The surface covered by this binder lay on the G domain of the tRNA modification GTPase MnmE from Nostoc sp., and was formed mostly by two loop segments and their adjoining helical turns. One segment offered threonines, a tryptophan and exposed backbone, the other leucines, a proline and two glutamates. The binder was a three-helix miniprotein of 64 residues. Every structure and effect described here was computed rather than measured.

Target sequence: GLKVAIVGRPNVGKSSLLNAWSQSDRAIVTDLPGTTRDVVESQLVVGGIPVQVLDTAGIRETSDQVEKIGVERSRQAANTADLVLLTIDAATGWTTGDQEIYEQVKHRPLILVMNKIDLVEKQLITSLEYPENITQIVHTAAAQKQGIDSLETAILEIVQ

Starting binder: QSFMEMLRKRSERLQRELREAGRDADADELAVLLAAAEGGDDDALIMLQKRSRIFMVELEEARQ

Structure prediction before any mutation:
Amino acid sequence: GLKVAIVGRPNVGKSSLLNAWSQSDRAIVTDLPGTTRDVVESQLVVGGIPVQVLDTAGIRETSDQVEKIGVERSRQAANTADLVLLTIDAATGWTTGDQEIYEQVKHRPLILVMNKIDLVEKQLITSLEYPENITQIVHTAAAQKQGIDSLETAILEIVQ
Amino acid sequence: QSFMEMLRKRSERLQRELREAGRDADADELAVLLAAAEGGDDDALIMLQKRSRIFMVELEEARQ
């Protein structure tokens, strides 16, 4: 299946994004004995395409971690993922930390996930700043389970 | 870098709009933040973006 890495600075909402995505009707459900939580959370179906979210344990452990760790994990993800979801906090905007992560992953197919979009005034969403060569942008409010459909549409557009 | 070049151009455009609206102090604030952000000040980069969004809303409302 498609190997997807969710990357971003601490506290941008990577865990919330995985929660919203994996707790939807899109998760692969299995009743086989011995299936771990890690397997269930990491295995999704998007428009009929099997998707594997890489390093879900790392996503769960990294809240409040120093940004240096996130940059190194992002570099490692660039070696194995088919697609990178670069997650930023839309209310904060593009930071030097986001730029450092982006530099490590920008050579892979990439979707920019502008999370926490509910904290940005609606008329200003189109004015949010990011590198101009990013062509696939989605807006999410993962804690409110908003924007997952748009994310999946963007994934299908990249893989078609 | 290409992001900072883009940000500079957009900020300078907003600064001109503010000066045309008689808001020189606000334009000066953005100029200071931009210079600091270009020098690597991440707090200034964040504040530049936040203040710019506020000023854009205010200018848009004044046009209505």
């Amino acid at each position: 299946g498609l190997k997807v890495a969710i990357v971003g600075r601490p506290n941008v909402g990577k865990s919330s994004l995985l929660n919203a995505w994996s707790q939807s009707d899109r998760a692969i459900v299995t009743d086989l004995p011995g299936t771990t939580r890690d397997v269930v959370e990491s295995q999704l179906v998007v428009g009929g395409i099997p998707v594997q979210v890489l390093d879900t344990a790392g996503i769960r452990e990294t809240s409040d971690q120093v940004e240096k760790i996130g940059v190194e994990r992002s570099r490692q993800a660039a070696n194995t993922a088919d697609l990178v979801l670069l997650t930023i906090d839309a209310a904060t905007g593009w930071t030097t930390g986001d730029q450092e992560i982006y530099e490590q992953v920008k050579h892979r197919p990439l979707i920019l996930v502008m999370n926490k979009i509910d904290l940005v005034e609606k008329q200003l969403i189109t004015s949010l700043e990011y590198p101009e060569n990013i062509t696939q942008i989605v807006h999410t409010a993962a804690a409110q389970k908003q924007g997952i459909d748009s994310l999946e549409t963007a994934i299908l557009e990249i893989v078609q | 870098q290409s992001f900072m070049e883009m940000l500079r151009k957009r900020s300078e455009r907003l600064q001109r709009e503010l000066r045309e609206a008689g808001r020189d102090a606000d334009a000066d604030e953005l100029a200071v933040l931009l210079a600091a952000a270009e020098g690597g000040d991440d707090d200034a980069l964040i504040m530049l973006q936040k203040r710019s969004r506020i000023f854009m809303v205010e200018l848009e409302e004044a046009r209505q």

On the binder's first helix, F3 rested against target W94, E129, Y130 and P131, while R10 paired with target E129 and E132. Its third helix ran across both segments. There D42, Q49 and R53 hydrogen-bonded to target T96, W94 and A91, respectively, and L45, I46, M56 and V57 supplied nonpolar contact.

Trial 1 made the replacements D42E/Q49Y in the starting binder, and the predicted outcome was a steep decline in binding. The variant could not be placed reliably on the target. Glutamine 49 had lain against target G93 and bonded to the backbone of W94, a close approach that a rigid tyrosine might not reproduce, although this trial alone could not separate the two replacements.

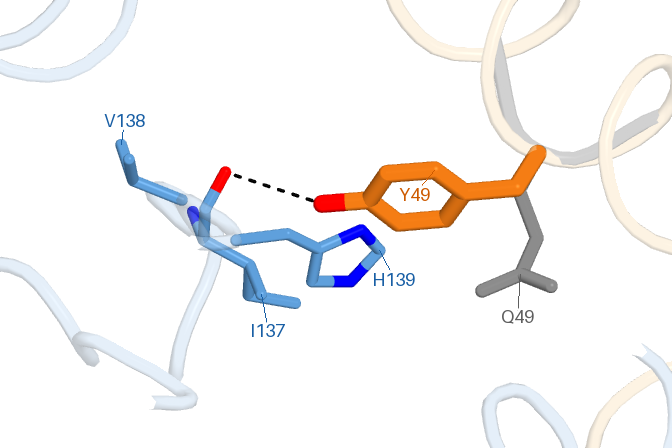
Q49Y near target I137, V138 and H139, with the old binder laid onto the new pose, the old side chain gray, the new one orange and target residues blue. Dashes in these pictures mark polar contacts in a single prediction; the text goes by what most predictions agree on, which may be fewer bonds.

In trial 2, Q1H/L7N was predicted to be strongly affinity-lowering. No dependable pose emerged. Binder Q1 had made no lasting contact, whereas L7 had leaned on target E129, so the likelier cause was the exchange of a helix-favoring leucine for a short polar residue.

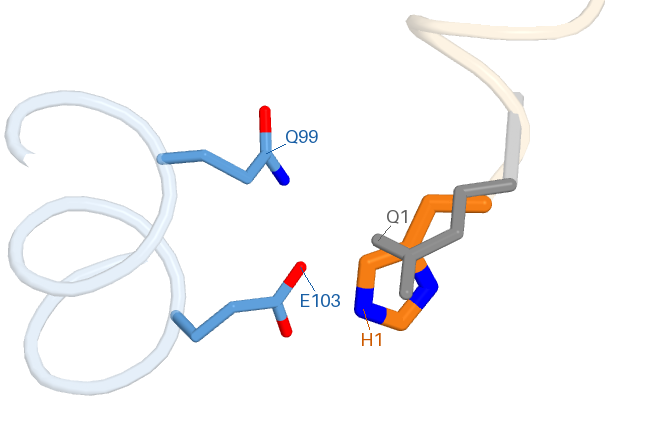
Q1H, with target Q99 and E103.

When D42E/M47E was put into the binder in trial 3, predicted affinity held, and the starting design remained the running best. The longer carboxylate at 42 kept the hydrogen bonds to target T96, which pointed to Q49Y as the trouble in trial 1. Binder position 47 stayed out of contact, and I46 lost its contact with target T95.

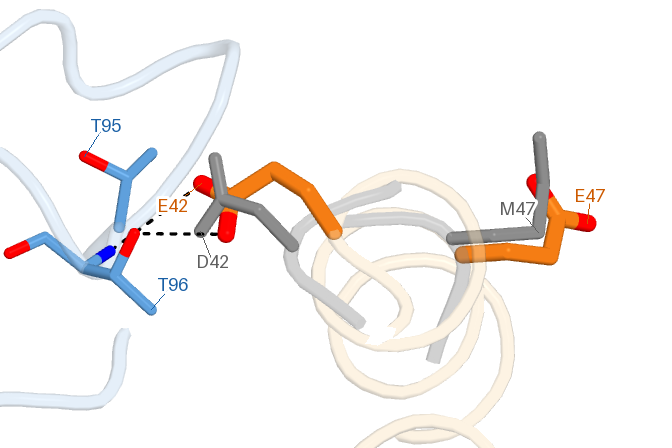
D42E/M47E, with target T95 and T96.

Applied in trial 4, K9R/S52R was predicted to benefit binding, and the variant became the running best. Neither original residue had engaged the target steadily, but R9 now formed a salt bridge with target E132, and R52 another with target E129. Arginine's long reach and broad guanidinium group suit exposed carboxylates, though the share of each bridge in the gain was unresolved.

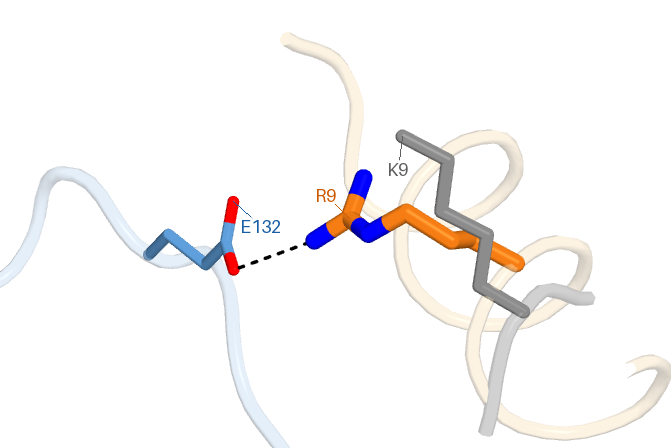
K9R, with target E132.

After R9H/I46M in trial 5, modelled binding was worse than that of the running best. Histidine 9 gave up the bridge to target E132, and methionine 46 lay against target T92 where isoleucine had met T95. Binder R10 also lost its bridge to E132, and D42 its bond to the target's T96 backbone, so the cost may have been spread over both helices.

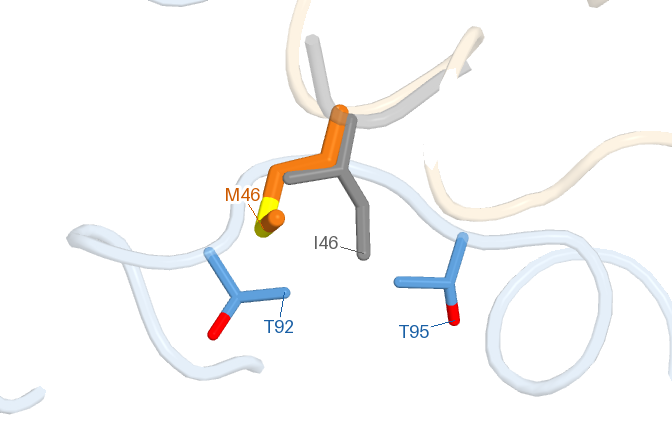
I46M, with target T92 and T95.

The binder bearing R9G/R10K/A25E/E61R, in trial 6, was expected to hold the target about as well as the running best, and was not retained. Both bridges to target E132 disappeared. K10 only grazed target E129, R61 brushed target Q123, and position 25 remained out of contact. Binder M6 gained packing against target E129, which may have compensated, or the E132 bridges may simply have contributed little.

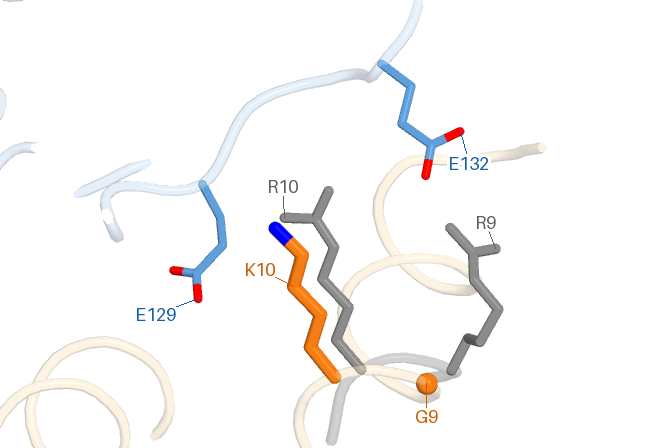
R10K and R9G, with target E129 and E132.

Trial 7 introduced R9N/R10N/D42F/R52H, and the computed outcome was a large decline. No credible complex was obtained. The replacements removed the arginines that had bridged to target E129 and E132, along with the carboxylate that had bonded to target T96. Losing polar anchors on both segments at once was a plausible explanation.

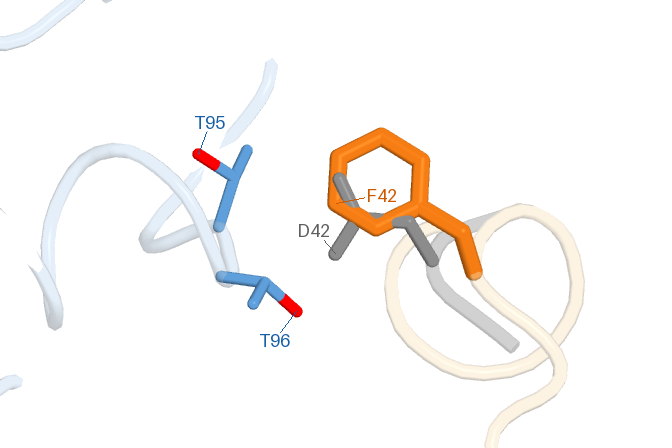
D42F, with target T95 and T96.

In trial 8, L7M/R9T/D42E/V57A was predicted to be affinity-preserving, which left the running best in place. Methionine 7 met target E129 more fully than leucine had, and E42 again kept the bonds to target T96. Against this, T9 lost the bridge to target E132, A57 gave up most of valine's contact with target Q123 and L124, and binder L45 left target T95. These changes were apparently small or offsetting.

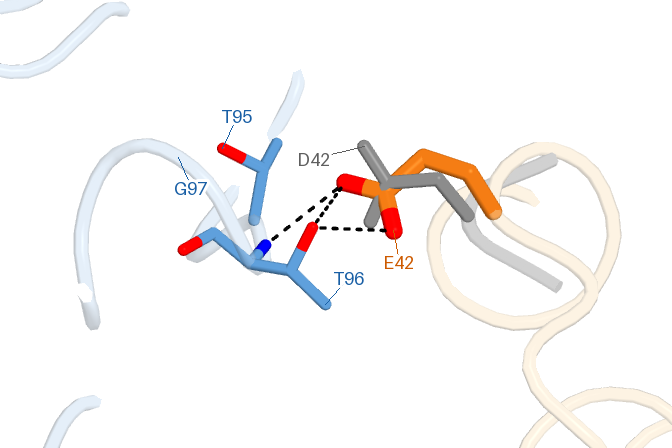
D42E, with target T95, T96 and G97.

With R8K/A35E/M56I/E61R in trial 9, predicted affinity rose, and all four replacements were carried forward. The contacts did not explain the gain. Binder positions 8 and 35 had no steady partner before or after, I56 skimmed target S127 as methionine had, and R61 came only to the edge of target Q123.

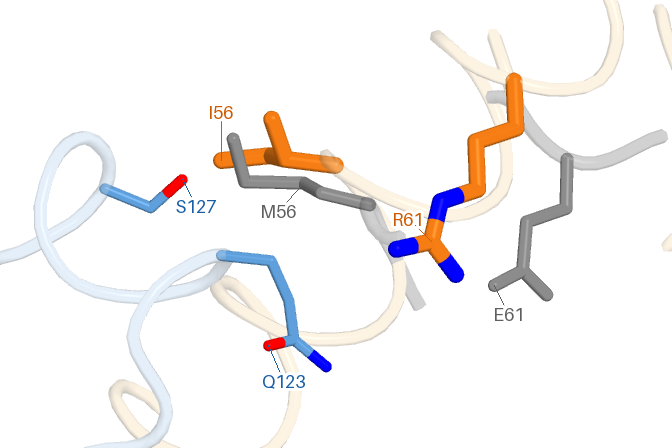
M56I and E61R, with target Q123 and S127.

Applied in trial 10, R10H/L45W was predicted to be severely detrimental to binding. The pose became uncertain. Binder R10 had bridged to target E132, and L45 had fitted against target T95. A shorter, mostly neutral histidine would replace that bridge poorly, and an indole may have been too large for the leucine's place.

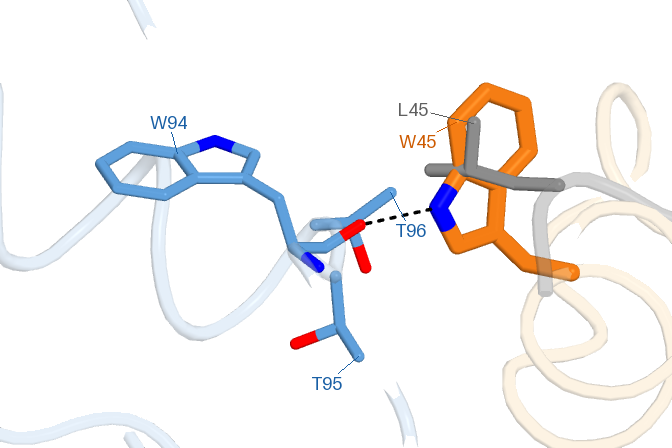
L45W, with target W94, T95 and T96.

After D42Y alone, in trial 11, computed binding was far worse than that of the running best. Aspartate had nestled against target T96 and hydrogen-bonded to it, whereas the tyrosine variant found no reliable pose. Together with the tolerance of glutamate and the decline of the variant containing phenylalanine, this suggested a site suited to a carboxylate and inhospitable to an aromatic ring.

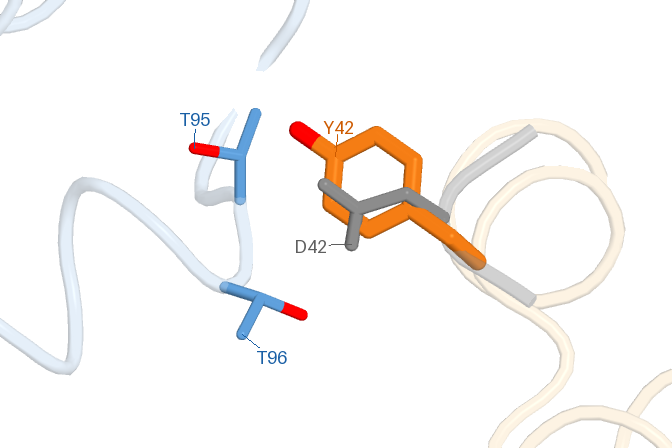
D42Y, with target T95 and T96.

The binder bearing R9T/V57L, in trial 12, was predicted to bind about as well as the running best and was set aside. Leucine preserved valine's packing against target Q123 and L124, while binder I46 lost touch with target T92. Threonine 9 again surrendered the bridge to target E132, further evidence that this bridge was dispensable.

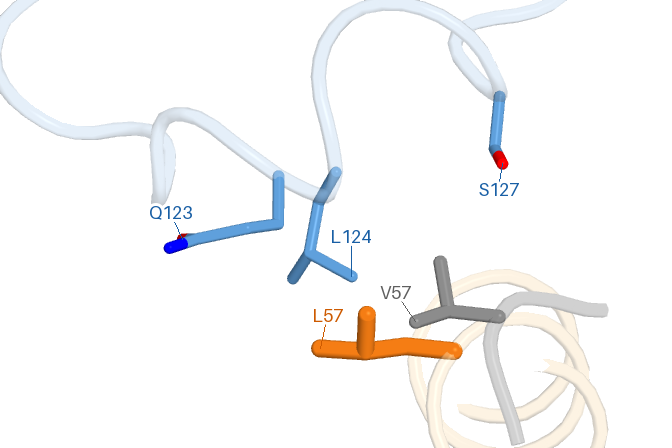
V57L, with target Q123, L124 and S127.

Trial 13 made the replacements F3W/M6L/I46Y/R52Q, and the predicted result was a sharp decline. No trustworthy arrangement remained to inspect. All four positions had been in contact: F3 with the patch around target W94 and P131, M6 with target E132, I46 with target T92 and T95, and R52 with target E129. Added aromatic bulk or the lost charge could each have been responsible.

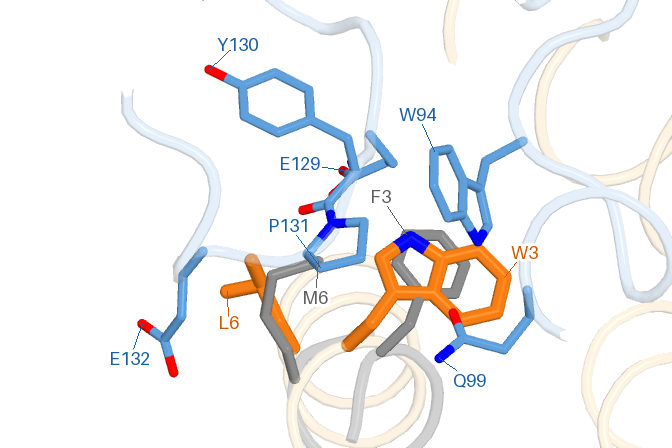
F3W and M6L, with target W94, Q99, E129, Y130, P131 and E132.

In trial 14, M47E alone was predicted to be affinity-enhancing, and it entered the running best. Neither methionine nor glutamate made steady contact with the target, so the effect was presumably indirect. The same replacement had brought no gain beside D42E in trial 3, suggesting that its value depended on the surrounding sequence.

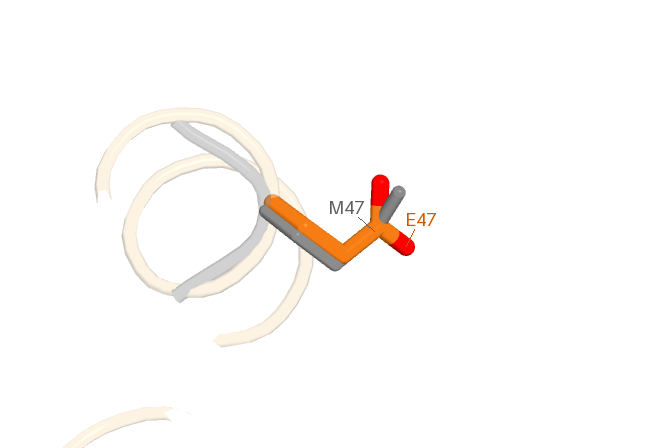
M47E, with no target residue near enough to be drawn.

When V57A/R61E was introduced in trial 15, predicted affinity held and the running best was unchanged. Alanine kept only a trace of valine's contact, at target L124, and E61 lost arginine's glancing touch on target Q123. Binder L7 meanwhile gained packing against target E129. This end of the third helix seemed to bear little of the load.

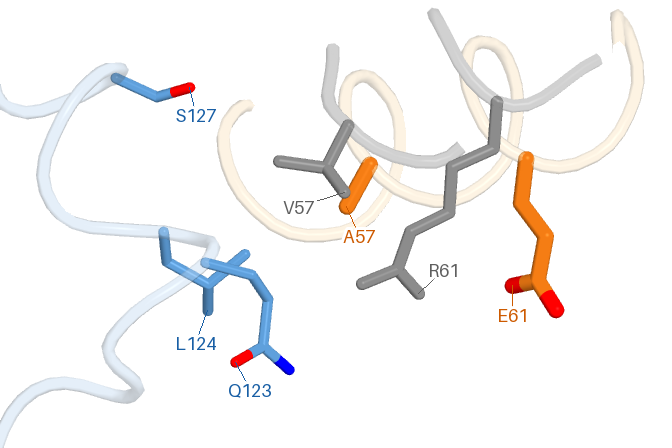
V57A/R61E, with target Q123, L124 and S127.

Applied in trial 16, S2T was predicted to be neutral for binding and was not kept. Neither residue engaged the target from its place at the binder's amino terminus. Elsewhere, binder R10 gained packing against target E132, and R53 and I56 gained contacts with target S127, while R53 drew away from target L124 and V57 from target Q123, with no evident net effect.

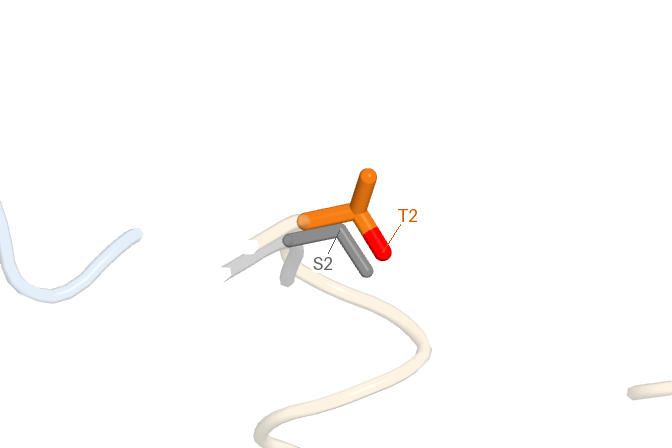
S2T, with no target residue close enough to appear.

After R52N/I54Y in trial 17, predicted binding was worse than that of the running best. Asparagine reduced the salt bridge with target E129 to a hydrogen bond, and tyrosine scarcely met target L124, against which isoleucine had packed. Binder R10 also lost its bridge to target E132. New packing by R10 and Q49, on target E129 and W94 respectively, evidently did not make up the difference.

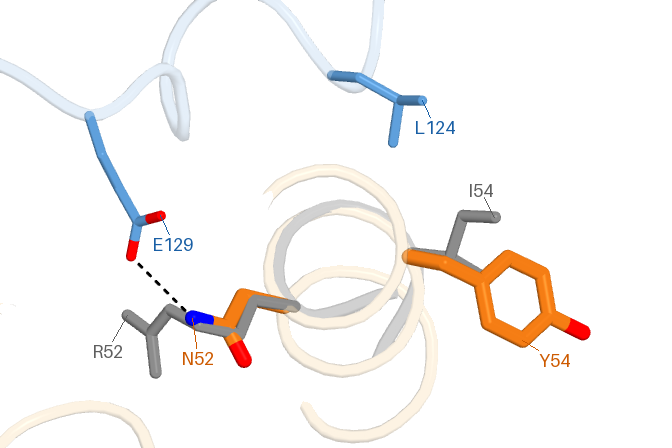
R52N/I54Y, with target L124 and E129.

The best design overall was that of trial 14, which carried R8K/K9R/A35E/M47E/S52R/M56I/E61R. Its predicted binding was far better than that of the starting binder, and its interface was modelled with moderate confidence.

Final binder: QSFMEMLKRRSERLQRELREAGRDADADELAVLLEAAEGGDDDALIELQKRRRIFIVELERARQ

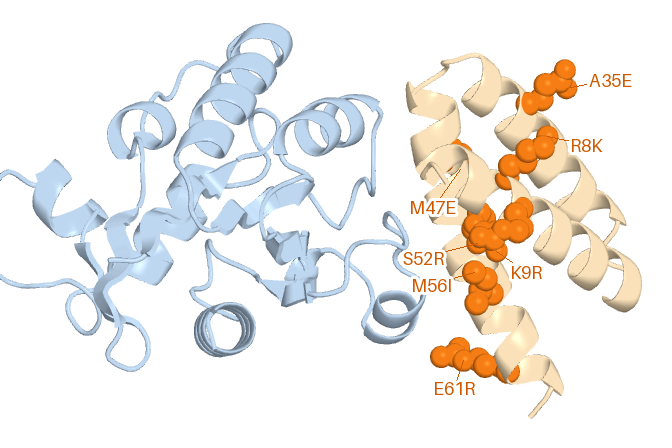
The whole final complex, with the target pale blue, the binder pale orange and side chains that differ from the start as orange spheres.

The predictions favored a binder that met the target's threonine-rich segment with compact side chains and its acidic segment with positive charge. For the first, this meant aspartate or glutamate at 42 for target T96, glutamine at 49 and arginine at 53 for the exposed backbone, and aliphatic residues at 45 and 46. For the second, it meant phenylalanine at 3 beside target W94 and P131, nonpolar support at 6, 7 and 54, and arginine at 52 facing target E129. Most of these preferences were inferred from combined replacements, and R53 was never varied.

Arginines at binder positions 9 and 10 added salt bridges but appeared replaceable, positions 57 and 61 were tolerant, and glutamate at 47 helped in one setting without contacting the target. The predictions disfavored an aromatic ring at 42 most clearly. With less certainty about the individual causes, they also disfavored larger aromatics at 3, 45, 46, 49 and 54, a short polar residue at 7, and loss of the arginine at 52.